Point mutations in a minibinder against a bacterial ArsR-type protein

The target was a bacterial HTH arsR-type domain-containing protein.

Target sequence: MIKSTAQQFPLSESQIALIARALADSRRFRILIQIGDSEQALPCAEVLKVHPVSAATVSHHTKELERAGLIATLREGKYASFMIQREVLHAYARQLMQI

Starting binder sequence: SKEEREALLQAKEDAKDDLLRKHIQLRVQEHKELRKVRKKAKAAGGKDPAATEAALERVREKFAKKIEKLYEDFNKIMAGLDEKLAAQ

Predicted structure:
Amino acid sequence: MIKSTAQQFPLSESQIALIARALADSRRFRILIQIGDSEQALPCAEVLKVHPVSAATVSHHTKELERAGLIATLREGKYASFMIQREVLHAYARQLMQI
Amino acid sequence: SKEEREALLQAKEDAKDDLLRKHIQLRVQEHKELRKVRKKAKAAGGKDPAATEAALERVREKFAKKIEKLYEDFNKIMAGLDEKLAAQ
Repeated sequence: MIKSTAQQFPLSESQIALIARALADSRRFRILIQIGDSEQALPCAEVLKVHPVSAATVSHHTKELERAGLIATLREGKYASFMIQREVLHAYARQLMQI
Repeated sequence: SKEEREALLQAKEDAKDDLLRKHIQLRVQEHKELRKVRKKAKAAGGKDPAATEAALERVREKFAKKIEKLYEDFNKIMAGLDEKLAAQ
């Protein structure tokens, strides 16, 4: 665990912009919530069970979340699983509260 | 100069992006190692849950130290850039 978590996690301006764009889509935000509710990396199949969208649509949304640094993707062969980067999300929220 | 100051400010932004990327890479590696420990314990039929938990904690401690070092290196880079900016 990072000892400096009481201090603001440093996000660049470009990273803040990427996060804002990733969070703007309601479906993508619901997928992020599902990923964040899982203690372990959430398989892509579990996302498909919950959301009435194609695998291609899930792939698009998770790539946007990954590009923003909000999730990381773990691959085992052809299967993908997603884990939330909660520290990034919390740093973004803290920066918003400082405006 | 104005151009020199702007380059230093951009270097600070780039360092933050690099830190985030490296942090995420370490978290992914940690997750993969935790998964291996859990798979090994499942293959052994869950015989020794205390040993399993100890192994998981060793992985977490290893990566906590790696992340701590990553942030120490970042803080040194930022301090150097701030020193150069103050000399402007």

All structures and outcomes were predicted rather than measured, and may not reflect real binding.

1. The first step, D17S, shortened an aspartate in the binder's first helix that hydrogen-bonded to target Ser12 and Ser14. It was predicted to render the binder less potent than the starting design, which remained the reference. The variant could not be placed reliably on the target, so its contacts were unknown; serine may have been too short to reach those hydroxyls.

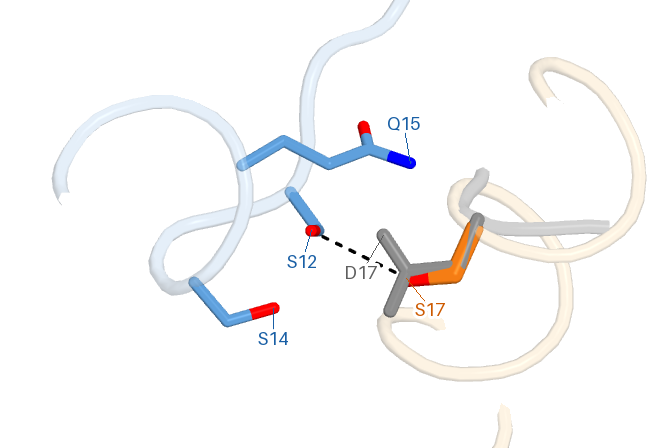
D17S beside target Ser12 and Ser14, with the old side chain gray, the new one orange and target residues blue. Each close-up shows one of several predicted models, with close polar atoms joined by dashes; the discussion ignores those that don't recur across predictions.

2. H31E replaced a histidine lying against target Ala41, Leu74 and Met83. Predicted affinity improved, and the variant became the reference. Glu31 kept those partners, while binder Lys32 and Arg35 reached target Leu74 and Arg35 hydrogen-bonded to target Ser81. Binder Ile24 left target Gly69. The benefit may have come from better seating of the neighbouring side chains on the target's strands.

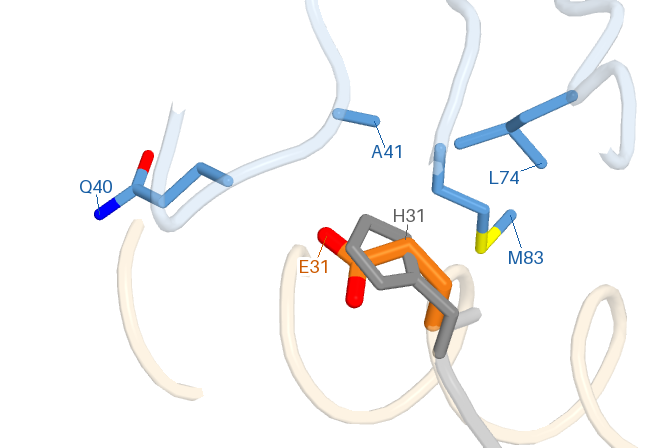
H31E beside target Ala41, Leu74 and Met83.

3. R35L removed an arginine that touched target Leu74, formed a salt bridge with Glu76 and hydrogen-bonded to Ser81. The modelled binder appeared to bind less tightly, and the mutation was dropped. Leu35 found no lasting partner, and binder Glu31 lost target Ala41. Leucine probably lacked the reach and charge this polar site required.

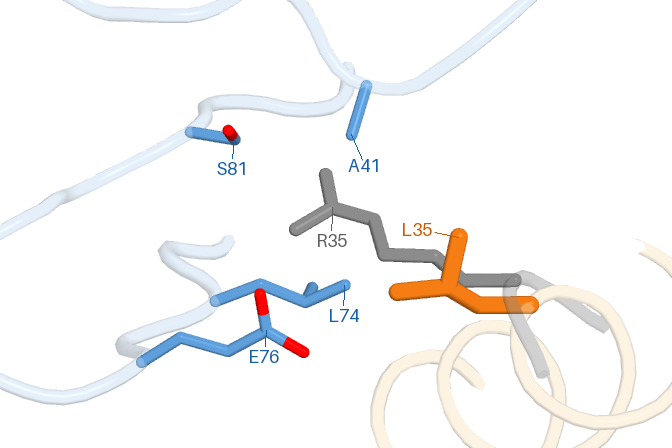
R35L beside target Leu74, Glu76 and Ser81.

4. L20N placed an amide where leucine had rested against target Phe9 and Gln15. It rendered the binder more potent in the prediction and was carried forward. Asn20 stayed against Phe9 and hydrogen-bonded to Gln15, suggesting that a small polar group suited the target's glutamine better than a hydrocarbon did.

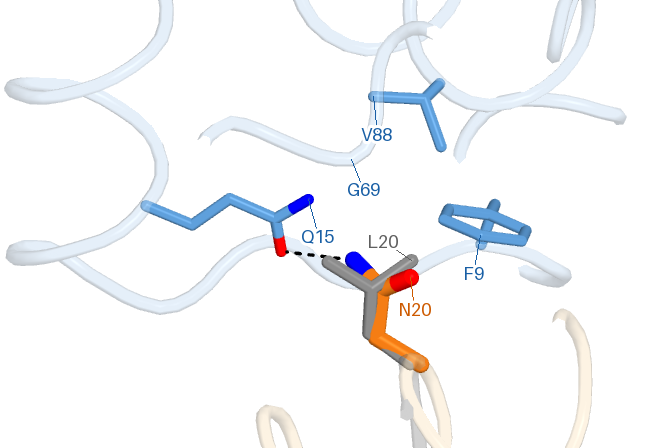
L20N beside target Phe9 and Gln15.

5. N20K exchanged that asparagine, with its contact to target Phe9 and bond to Gln15, for lysine. Predicted affinity was greatly reduced, and Asn20 was retained. Lys20 touched both residues but made no hydrogen bond. Its charge may have been partly buried without a partner to compensate for the lost water.

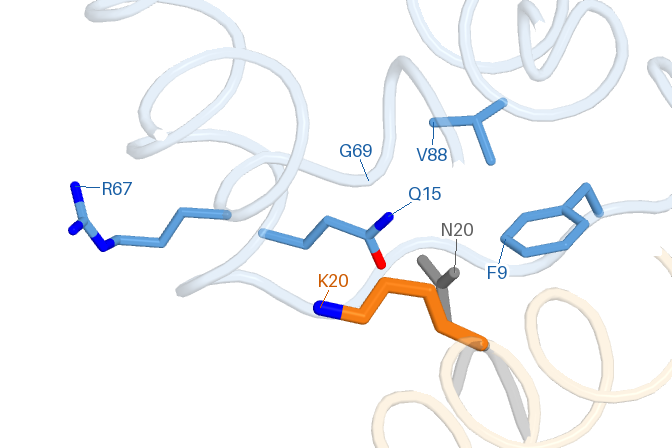
N20K beside target Phe9, Gln15 and Arg67.

6. V28W enlarged a valine that touched target Leu74. With it, the binder was expected to bind far less tightly, so the reference stood. Trp28 kept Leu74 and hydrogen-bonded to the backbone of target Thr73, while binder Ile24 shifted from target Ala72 to Gln85. The bulky ring may have disturbed the helix's fit enough to outweigh the added bond.

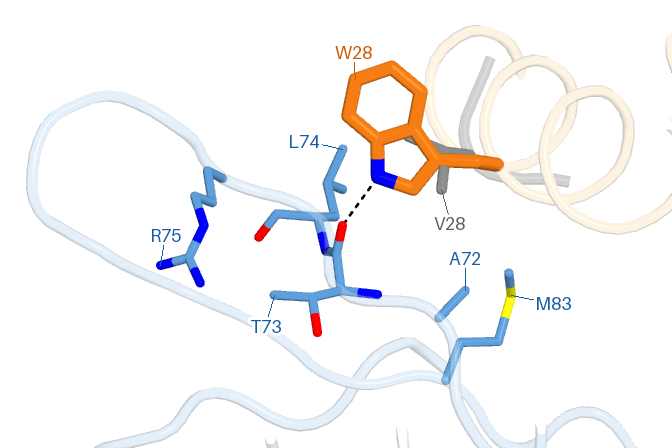
V28W beside target Ala72, Thr73 and Leu74.

7. D17Q lengthened and neutralized the aspartate, which in this reference hydrogen-bonded to target Ser12. The mutation was predicted to make the binder less potent and was set aside. Gln17 bonded to target Ser14 instead, and binder Val28 lost target Leu74. As serine had also fared worse, both the length and the charge of aspartate probably mattered.

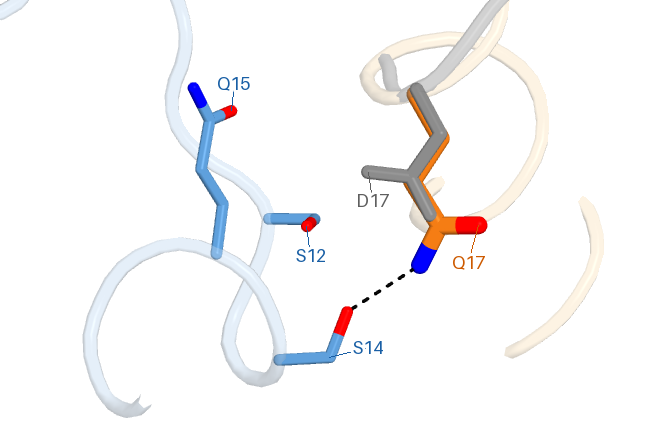
D17Q beside target Ser12 and Ser14.

8. K16M took the charge from a lysine lying along target Pro10 and Ser12. Computed affinity fell sharply, and Lys16 stayed. Met16 touched the same residues, and binder His23 gained a hydrogen bond to target Glu87, so the contacts did not explain the loss.

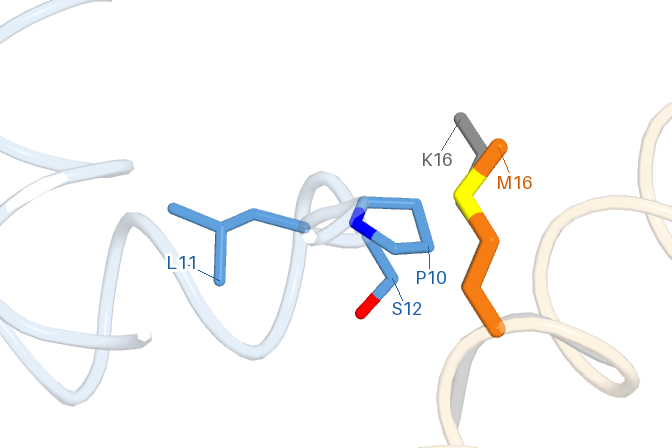
K16M beside target Pro10, Leu11 and Ser12.

9. E31I put a branched hydrophobic residue in place of the glutamate contacting target Ala41, Leu74 and Met83. The binder appeared to bind less tightly in the model, and Glu31 was kept. Ile31 reached only Met83, and Tyr71, on the binder's second helix, lost target Phe9. Isoleucine was perhaps too short to span the patch.

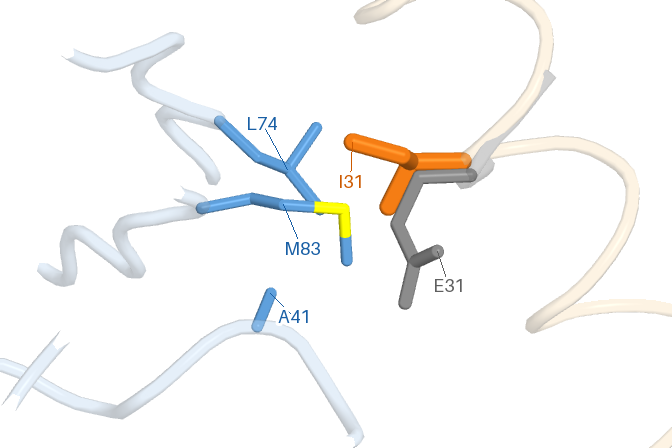
E31I beside target Ala41, Leu74 and Met83.

10. R35F substituted an aromatic ring for the arginine that engaged target Leu74, Glu76 and Ser81. It rendered the binder far less potent in the prediction and was not kept. Phe35 made no consistent contact, and binder Val28 and Glu31 both left target Leu74, although binder Ile24 gained target Gln85. As with leucine, losing the salt bridge and hydrogen bond was the likely cause.

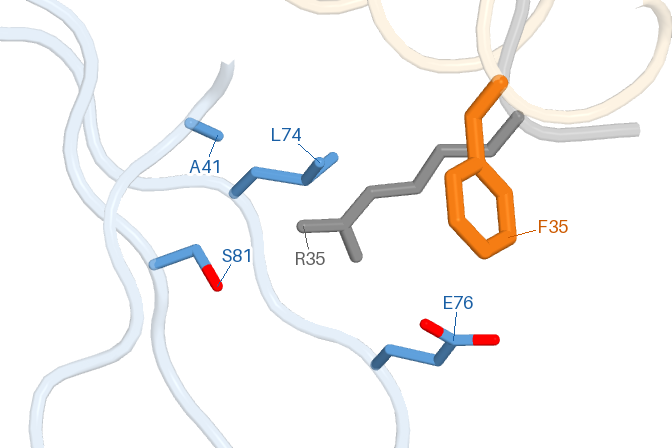
R35F beside target Leu74, Glu76 and Ser81.

11. L19F enlarged a leucine that rested on target Pro10. Predicted affinity improved, making this variant the reference. Phe19 contacted target Phe9 as well as Pro10, its ring probably covering this nonpolar loop segment more fully. Binder Lys16 also reached target Leu11, binder Glu31 hydrogen-bonded to the backbone of target Ala41, and binder Tyr71 moved from target Phe9 to Gln7.

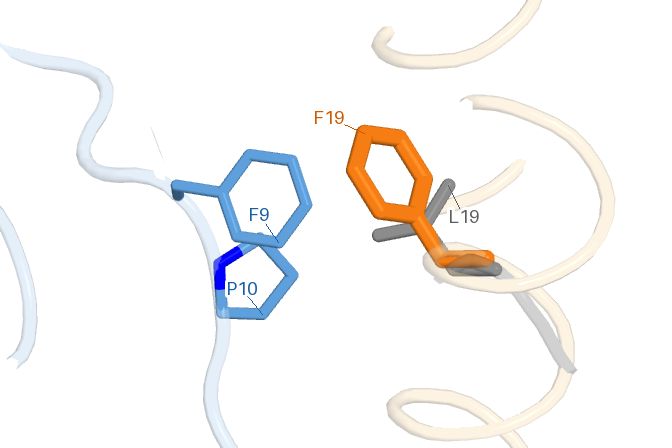
L19F beside target Phe9 and Pro10.

12. N20R replaced the asparagine, which by then touched only target Phe9. The modelled binder appeared to bind about as tightly, leaving the reference unchanged. Arg20 contacted target Phe9 and Gln15 and hydrogen-bonded to the backbone of Arg67, a partner that lysine had lacked. Any benefit may have been offset as binder Glu13 approached the like-charged target Glu13 and binder Lys16 lost target Leu11.

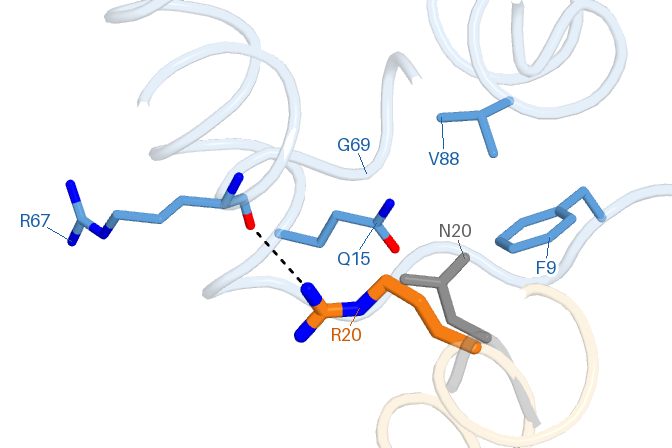
N20R beside target Phe9, Gln15 and Arg67.

13. K16Y introduced a ring where lysine ran along target Pro10, Leu11 and Ser12. It was predicted to render the binder less potent and was dropped. Tyr16 kept those contacts, and binder Asn20 and Tyr71 gained others. However, binder Glu13 and Asp17 lost their hydrogen bonds to the target's Glu13 backbone and Ser12, respectively, suggesting that the ring displaced its neighbours.

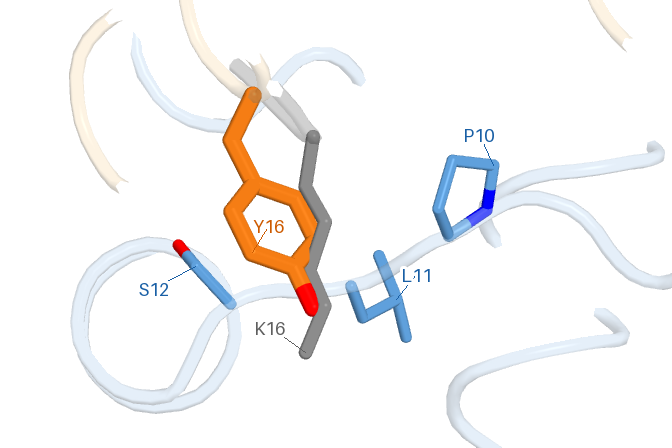
K16Y beside target Pro10, Leu11 and Ser12.

14. K32R conserved the charge of a lysine that touched target Leu74. Expected affinity was essentially unchanged, and the reference kept Lys32. Arg32 retained Leu74 and added a hydrogen bond to the backbone of target Arg75, which may have been worth little more than the bonds to water it replaced.

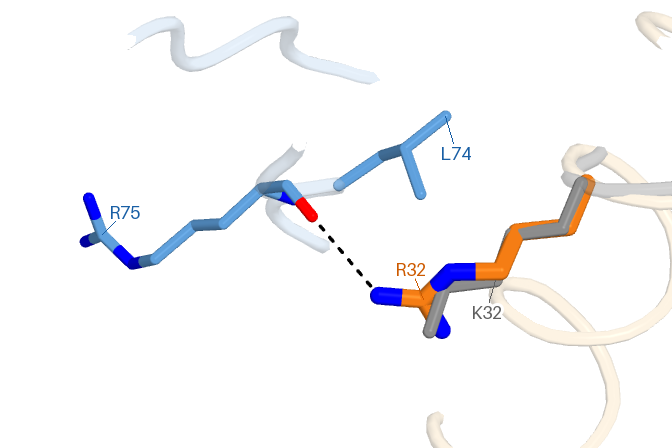
K32R beside target Leu74 and Arg75.

15. K32T swapped the same lysine, lying against target Leu74, for a short neutral residue. The binder was predicted to bind about as tightly, and the reference again stood. Thr32 only grazed Leu74, and binder Glu31 lost its contact there. Neither length nor charge seemed important at position 32.

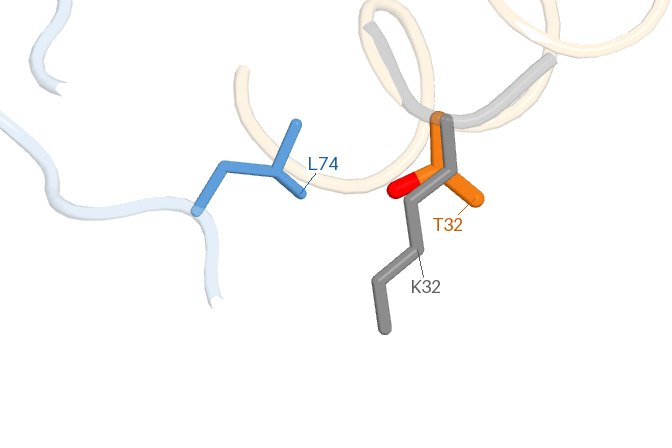
K32T beside target Leu74.

16. I24Q put a polar residue in place of an isoleucine that only brushed target Gly69, Ala72 and Gln85. It left the binder neither clearly more nor less potent in the prediction and was not adopted. Gln24 contacted target Ala72 and hydrogen-bonded to the backbone of Ile71. These gains were possibly cancelled as binder Glu31 lost its bond to target Ala41 and binder Arg35 lay less closely against target Glu76.

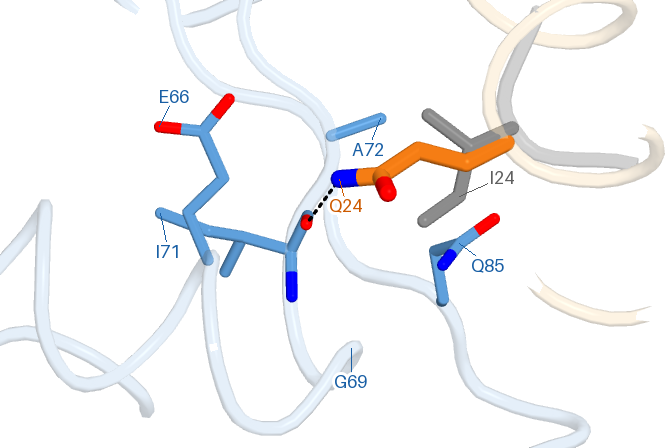
I24Q beside target Gly69, Ile71, Ala72 and Gln85.

The best design was that of step 11, which combined H31E, L20N and L19F. It had a confidently modelled interface and was predicted to bind far better than the starting design.

Final binder sequence: SKEEREALLQAKEDAKDDFNRKHIQLRVQEEKELRKVRKKAKAAGGKDPAATEAALERVREKFAKKIEKLYEDFNKIMAGLDEKLAAQ

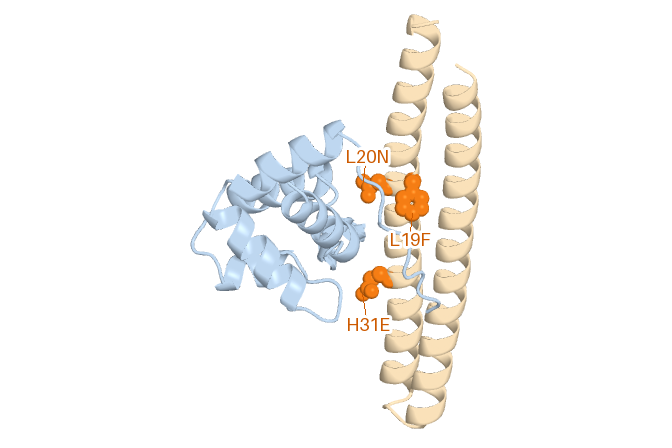
The final complex, with the target pale blue, the binder pale orange and side chains that differ from the start as orange spheres.

Overall, the predictions favored a binder whose first helix bridged the target's N-terminal loop and its strands. At the loop, they preferred an aromatic Phe19 against target Phe9 and Pro10, Lys16 along target Pro10 to Ser12, and a short acidic Asp17 bonded to target Ser12. Binder position 20 did best with asparagine or arginine. At the strands, they favored Glu31 across target Ala41, Leu74 and Met83, and Arg35 paired with target Glu76 and Ser81. Between these sites, binder Arg27 formed a salt bridge with target Glu87 but was never varied, while binder positions 24 and 32 tolerated the substitutions tried.

The predictions most strongly disfavored methionine at binder position 16, lysine at 20, tryptophan at 28 and phenylalanine at 35. They also went against tyrosine at 16, serine or glutamine at 17, isoleucine at 31 and leucine at 35. An added hydrogen bond to the target's backbone was not in itself enough to improve predicted binding.